Designing a minibinder against a signal transduction histidine kinase

An aspartate stands out at this site, a negative charge on a helix that also presents two isoleucines and a leucine. The target is a signal transduction histidine kinase from the Bacteroidota/Chlorobiota group, or possibly one domain of it.

Target sequence: MNYVFRKARILIVEDQRIIALDLASTIRRVGHDAIGIESKGEKAIKTAEALKPDLIFMDISLAGDLDGIETAKIIKEKLKIPVIYISGNYDNSTIEKSKSAKAYGYLIKPIEDCDISTIINAVIYRFDSENC

Starting binder, 83 residues: GWELIKKFLKKMKKNSKDGILIIYTFRRLYDLASKEEIDDEDDIDELYEILKRLRKLKKNADDEEKKVIDEAIKKAKRLLGIQ

The two are predicted to dock like this:
């Protein structure tokens, strides 16, 4: 299949700023646009409403009142934006809970350039196919 | 320089939160070091945060780890233009 993958506008939701900055740099290096970084779920929902990203990378274990799984459920239900989870390998119980949220995919930290490029293209292709 | 840091990072445990944060700290330093110059306020602020993290990491490091961390601290200071 000769599918031409489009440049995606991507929101990052991650409370560890050094990880968020690394992810933003990786997204840009592989040809996409990191249009925002948020550290809390409630604000991430507002930013997603305002900016309407093509997809969202979401840390499963966000600190605060609204965790990453709850945040992703709200975004998927109300905004119809695909969510890719990111997590540490040390977060096994949270990974199991992420299956009930029916995310479009997940990545394990540390995240590499090829992982980012591959999953973004796959998720955009799948989402476009489902909503065309 | 970077070869010693890369070898050290291959030894880091990826199954702990602290190990993951250490990997990302060195990756951010490496990425910033690849720029032609550091004159953006956000990049400067990030380098100071990286220094803070490296100094904190050094406090509990063994002698071999301290050598790697000191090399990374030197690189961050050179990028900032400080001694």
């Amino acid at each position: 299949m000769n599918y031409v993958f489009r440049k995606a506008r991507i929101l990052i939701v991650e409370d560890q700023r050094i990880i968020a900055l690394d992810l933003a740099s990786t997204i840009r290096r592989v040809g996409h646009d990191a249009i925002g970084i948020e550290s809390k779920g409630e604000k991430a929902i507002k930013t997603a409403e305002a900016l309407k990203p093509d997809l969202i990378f979401m840390d499963i274990s966000l600190a605060g009142d609204l965790d990453g799984i709850e945040t992703a459920k709200i975004i998927k239900e109300k905004l119809k934006i695909p969510v890719i989870y990111i997590s540490g390998n040390y977060d096994n119980s949270t990974i199991e809970k992420s299956k009930s949220a029916k995310a479009y995919g997940y990545l394990i930290k540390p995240i590499e350039d090829c992982d980012i490029s591959t999953i973004i293209n796959a998720v955009i292709y799948r989402f476009d196919s489902e909503n065309c | 320089g970077w070869e010693l840091i890369k070898k050290f990072l291959k030894k880091m445990k990826k199954n702990s939160k602290d190990g993951i944060l250490i990997i990302y700290t060195f990756r951010r330093l490496y990425d910033l070091a690849s720029k032609e110059e550091i004159d953006d306020e956000d990049d400067i602020d990030e380098l100071y945060e990286i220094l803070k993290r490296l100094r904190k990491l050094k406090k509990n490091a063994d002698d071999e780890e301290k050598k790697v961390i000191d090399e990374a601290i030197k690189k961050a200071k050179r990028l900032l233009g400080i001694q």

Every verdict on binding, like every structure, is computed rather than measured. Each candidate carries mutations made to the baseline, the best binder so far. At the start, the binder meets the target mainly through helix 2, with further contacts from helix 3 and a loop.

Candidate 1. Problem: Binder loop residue Ser16 grazes target Tyr90. Is Ser16Thr predicted to weaken or strengthen the association? Solution: It does neither. Threonine makes the same glancing contact, so its extra methyl group seems to matter little. The baseline stays.

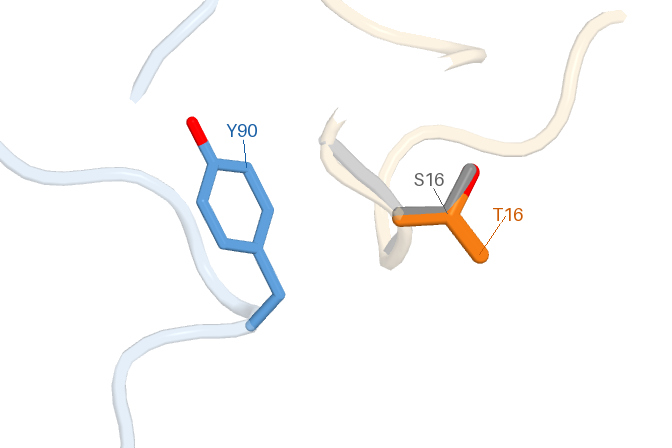
Ser16Thr beside target Tyr90, with the old side chain gray, the new one orange and target residues blue. These views use one predicted model apiece and draw its polar contacts as dashes; the text counts only contacts that most of the models share.

Candidate 2. Problem: Ser16Arg/Arg27Glu changes that serine and binder Arg27, which forms salt bridges with target Asp22 and Glu112 and a hydrogen bond to the target's Ile111 backbone. Is the predicted label gain, loss or neutral? Solution: Loss, and a large one. The binder cannot be placed reliably. Glutamate between two acids probably repels them, though the loop mutation may contribute.

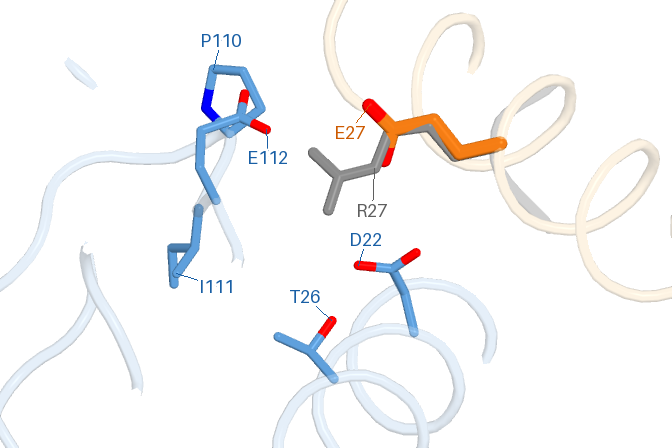
Arg27Glu laid onto the earlier pose, near target Asp22, Ile111 and Glu112.

Candidate 3. Problem: Binder Glu46, on helix 3, rests against target Leu21. Does Glu46Arg do anything to predicted binding? Solution: Yes, it weakens it greatly. The new arginine lies near the target's Arg28, suggesting repulsion. The binder's own Arg28 slips off target Leu21 and Asp22, and binder Asp31 approaches the like charge of that aspartate.

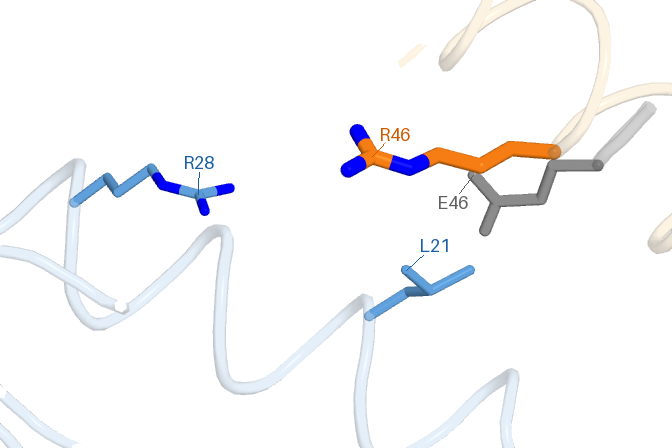
Glu46Arg with target Leu21 and Arg28.

Candidate 4. Problem: Ser16Gln/Leu21Lys alters the loop serine and binder Leu21, which lies on helix 2 against target Gln16 and Ile19. Does the modelled association weaken or strengthen? Solution: It weakens sharply. No dependable arrangement emerges. Burying a charge against isoleucine is probably costly, but neither mutation is tested alone.

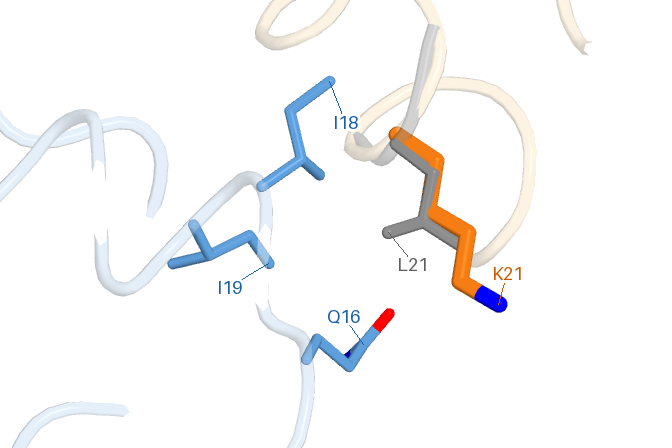
Leu21Lys with target Gln16, Ile18 and Ile19.

Candidate 5. Problem: Leu21Tyr/Arg28His replaces the same leucine and binder Arg28, which spans target Ile18, Leu21 and Asp22. Is this a predicted gain, a loss or neutral? Solution: A large loss. Both new rings touch only target Ile18, and binder Asp31 loses its bonds to target Ser25 and Arg29. The rigid rings seem to fit this surface poorly, though their shares cannot be separated.

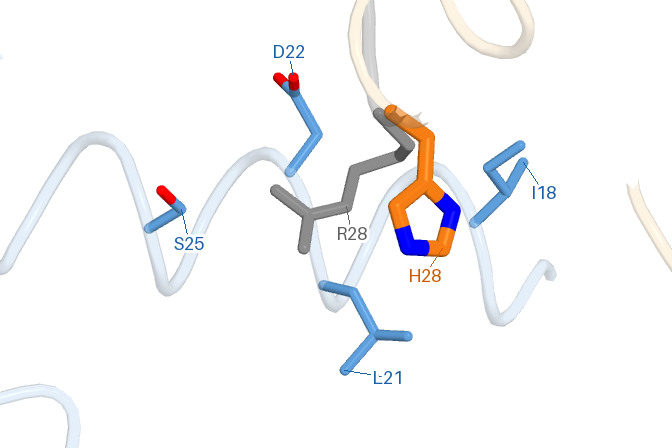
Arg28His with target Ile18, Leu21, Asp22 and Ser25.

Candidate 6. Problem: Ser16Leu puts a hydrophobic side chain where serine brushes target Tyr90. Does it affect computed binding at all? Solution: Yes, it weakens it greatly. Leucine finds no lasting partner, while binder Lys14 and Lys17 leave target Pro110 and Tyr90, respectively. Since threonine is tolerated, the loop may need a small polar residue to hold its shape.

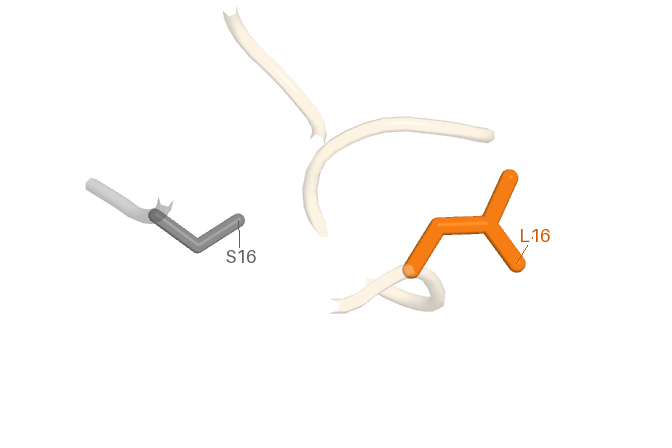
Ser16Leu, with the old binder laid onto the new pose.

Candidate 7. Problem: Ile20Met/Arg27Glu changes the salt-bridging arginine and binder Ile20, which nestles against target Tyr90, Lys109 and Pro110. Is the association expected to weaken or strengthen? Solution: It weakens severely. The binder's position becomes uncertain. Both candidates carrying Arg27Glu fare alike, which points to the charge reversal without isolating it.

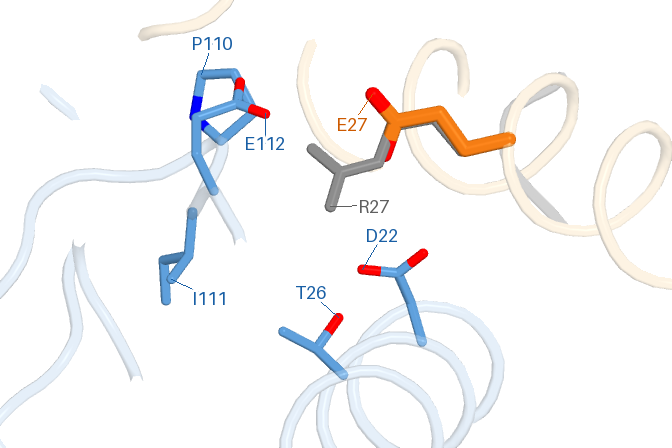
Arg27Glu laid onto the earlier pose, beside target Asp22, Pro110 and Glu112.

Candidate 8. Problem: Arg28Lys keeps the positive charge lying across target Ile18, Leu21 and Asp22. Which label fits the prediction: gain, loss or neutral? Solution: Loss. Lysine holds no consistent contact, and binder Thr25 and Asp31 also lose target partners. Charge alone appears insufficient, and arginine's reach and flat guanidinium group probably matter.

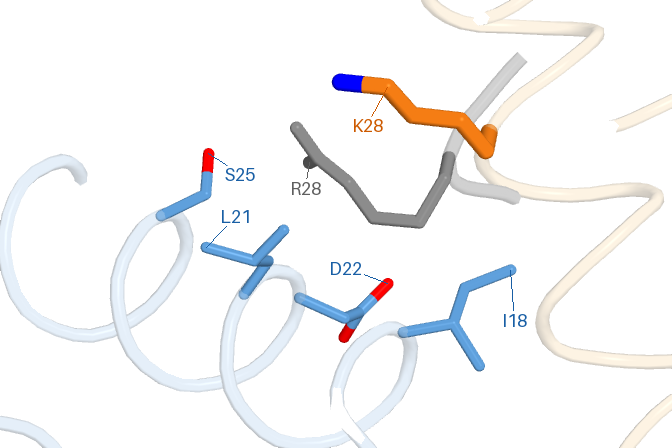
Arg28Lys with target Ile18, Leu21, Asp22 and Ser25.

Candidate 9. Problem: Ala33Ser/Glu65Thr changes residues on binder helices 2 and 4, neither in regular contact with the target. Does it do anything to predicted binding? Solution: Yes, it strengthens it, and this becomes the baseline. Neither new residue engages the target. Binder Arg53 gains a hydrogen bond to target Gln16, while binder Thr25 leaves target Ile18 and binder Asp31 loses its bonds to target Ser25 and Arg29. These contacts do not explain the gain.

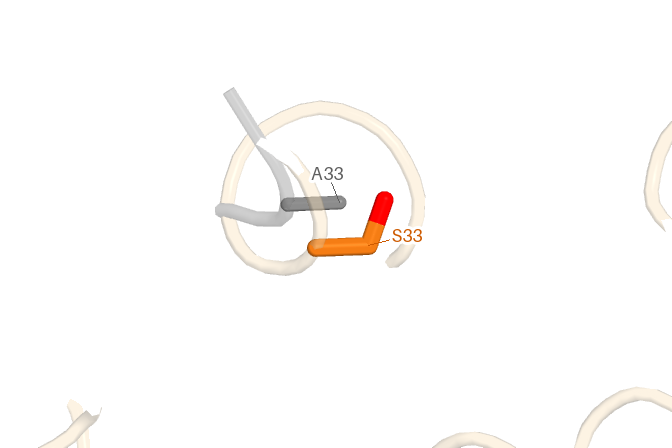
Ala33Ser, with no target residue near enough to draw.

Candidate 10. Problem: Binder Arg53, on helix 3, now hydrogen-bonds to target Gln16. Does Arg53Leu weaken or strengthen the modelled association? Solution: It strengthens it, and the mutation joins the baseline. Leucine settles against target Ile18. Covering that hydrophobic side chain is probably worth more than a hydrogen bond competing with water.

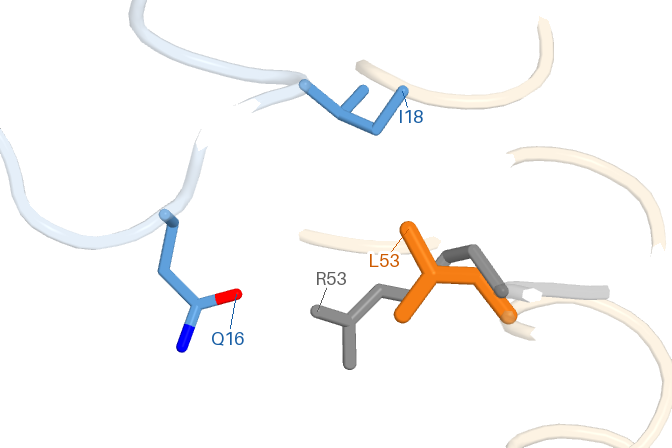
Arg53Leu with target Gln16 and Ile18.

Candidate 11. Problem: Binder Tyr24 touches target Ile19, Asp22, Lys109 and Pro110 and hydrogen-bonds to the target's Ile111 backbone, while binder Ile50 skims target Ile18. Is Tyr24Gln/Ile50Val a computed gain, a loss or neutral? Solution: A large loss. No trustworthy complex results. Removing the well-surrounded ring is the likelier cause, although valine could also disturb the binder's fold.

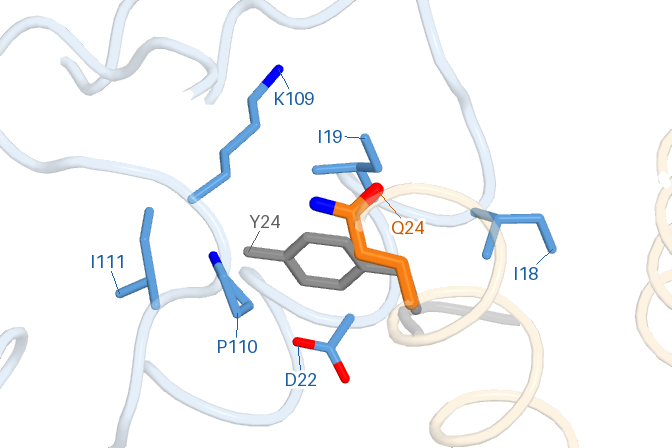
Tyr24Gln laid onto the earlier pose, among target Ile19, Asp22, Pro110 and Ile111.

Candidate 12. Problem: On helix 2, binder Lys17 leans on target Tyr90, and binder Ile20 on target Tyr90, Lys109 and Pro110. Does Lys17Pro/Ile20Glu change predicted binding at all? Solution: Yes, it weakens it. Proline still touches target Tyr90. Glutamate hydrogen-bonds to that tyrosine and forms a salt bridge with target Lys109, but trades target Pro110 for Ile19. The new bonds may not repay stripping water from a carboxylate, or proline may strain the backbone.

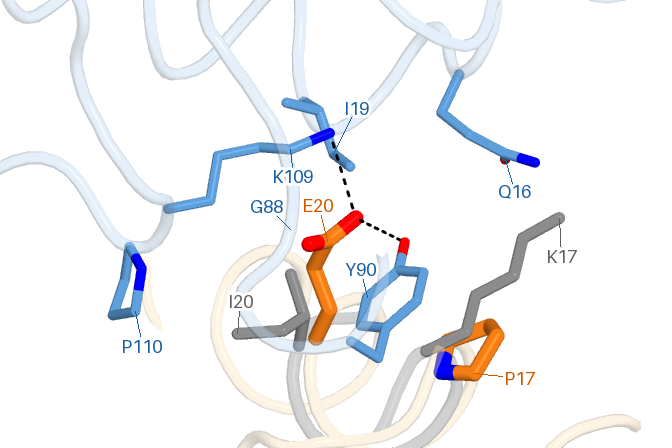
Lys17Pro/Ile20Glu with target Ile19, Tyr90, Lys109 and Pro110.

Candidate 13. Problem: Tyr24Gly/Arg28Phe replaces two helix 2 residues that touch target Asp22 and its hydrophobic neighbors. Does the computed association weaken or strengthen? Solution: It weakens drastically. The binder has no convincing placement. Glycine probably leaves a cavity and loosens the helix, while phenylalanine offers the aspartate no countercharge.

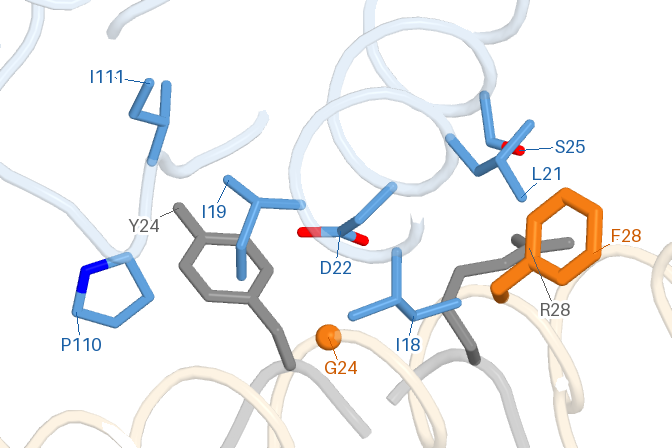
Tyr24Gly/Arg28Phe with target Ile18, Ile19, Asp22 and Pro110.

Candidate 14. Problem: Arg28Tyr puts a ring where arginine covers target Ile18, Leu21 and Asp22. Is the predicted label gain, loss or neutral? Solution: Loss. Tyrosine keeps only target Ile18, which binder Leu53 no longer touches. A new salt bridge from binder Glu46 to target Arg17 evidently does not compensate. Like lysine and histidine, tyrosine seems unable to match arginine's span.

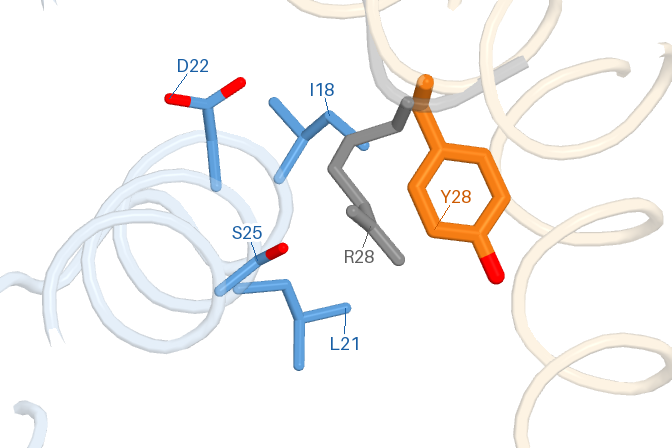
Arg28Tyr with target Ile18, Leu21, Asp22 and Ser25.

Candidate 15. Problem: Binder loop residue Lys14 touches target Pro110, and binder Arg27 links target Asp22, Ile111 and Glu112. Does Lys14Ile/Arg27Lys do anything to modelled binding? Solution: Yes, it weakens it greatly. Isoleucine retains target Pro110 and adds a backbone hydrogen bond to target Asn89. The new lysine bridges only to target Asp22 and sits near positive target Arg29. Losing arginine's branched bonding network is a likely cause, though not isolated.

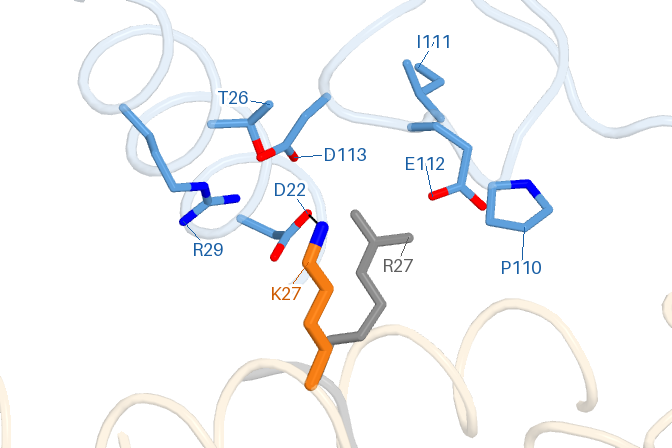
Arg27Lys with target Asp22, Arg29, Ile111 and Glu112.

Candidate 16. Problem: Arg27Lys/Asp31Arg changes that same arginine and binder Asp31, a helical turn away, which now only brushes target Ser25. Is the association predicted to weaken or strengthen? Solution: It weakens. Lysine again holds target Asp22 but misses Ile111 and Glu112, and the new arginine lies near target Arg29 without a salt bridge. The repeated pattern suggests that lysine cannot stand in at binder position 27.

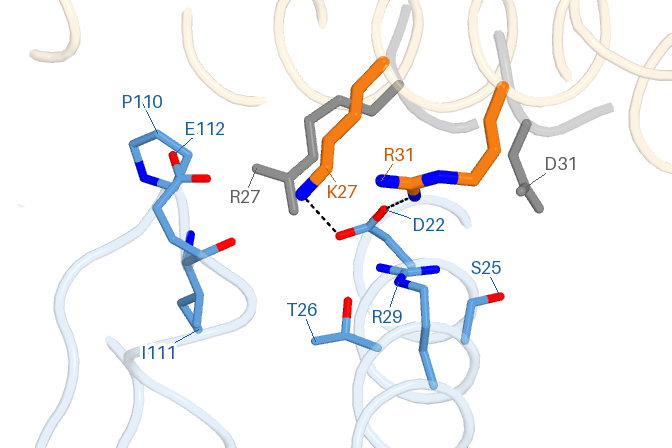
Arg27Lys/Asp31Arg with target Asp22, Ser25, Arg29 and Glu112.

Candidate 17. Problem: Asp31Arg/Glu49Leu changes the aspartate near target Ser25 and binder Glu49, a helix 3 residue without a regular target partner. Is this a predicted gain, a loss or neutral? Solution: Gain, and both mutations are kept. Binder Arg31 forms a salt bridge with target Asp22 despite nearby target Arg29, and binder Leu49 covers target Arg17 and Ile18. Binder Arg28 adds a salt bridge to target Asp22 and a hydrogen bond to target Ser25. Charge pairing and hydrophobic burial may both help, but neither mutation can be credited alone.

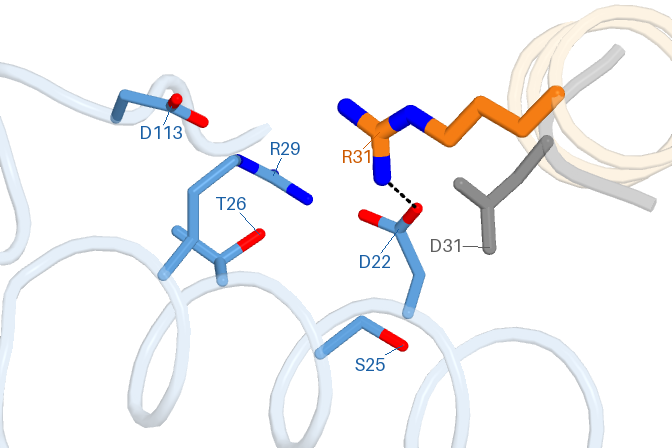
Asp31Arg with target Asp22, Ser25 and Arg29.

Candidate 17 is the best design overall, carrying Asp31Arg/Ala33Ser/Glu49Leu/Arg53Leu/Glu65Thr. It is predicted to bind far better than the start, with a confidently modelled interface.

Final binder: GWELIKKFLKKMKKNSKDGILIIYTFRRLYRLSSKEEIDDEDDIDELYLILKLLRKLKKNADDETKKVIDEAIKKAKRLLGIQ

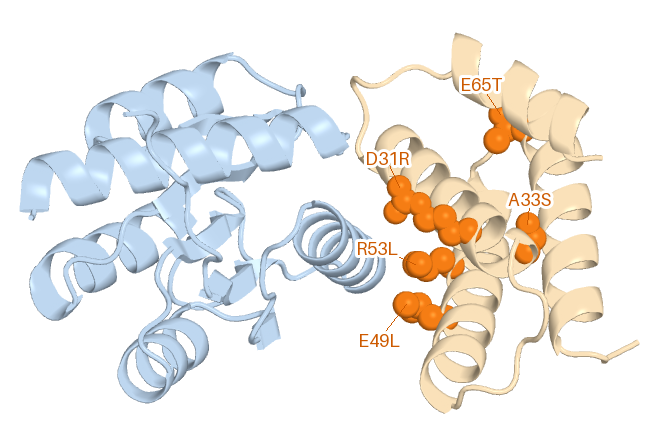
The final complex, with the target pale blue, the binder pale orange and side chains that differ from the start as orange spheres.

The predictions favor arginines around target Asp22: binder Arg27, which also reaches target Ile111 and Glu112, and binder Arg28, which lies along the target helix. A further arginine at binder position 31 is favored together with leucine at 49. They also favor keeping binder Tyr24 between target Ile19 and Pro110, with aliphatic residues at binder positions 20 and 21, although that evidence comes from paired mutations. On helix 3, they favor leucine over target Ile18, most clearly at binder position 53, and in the loop a small polar residue at 16.

They disfavor bulk at binder position 16, positive charge at 46, and lysine or rings at 28. Paired mutations also argue against charges at 20 and 21, losing the ring at 24, and glutamate or lysine at 27.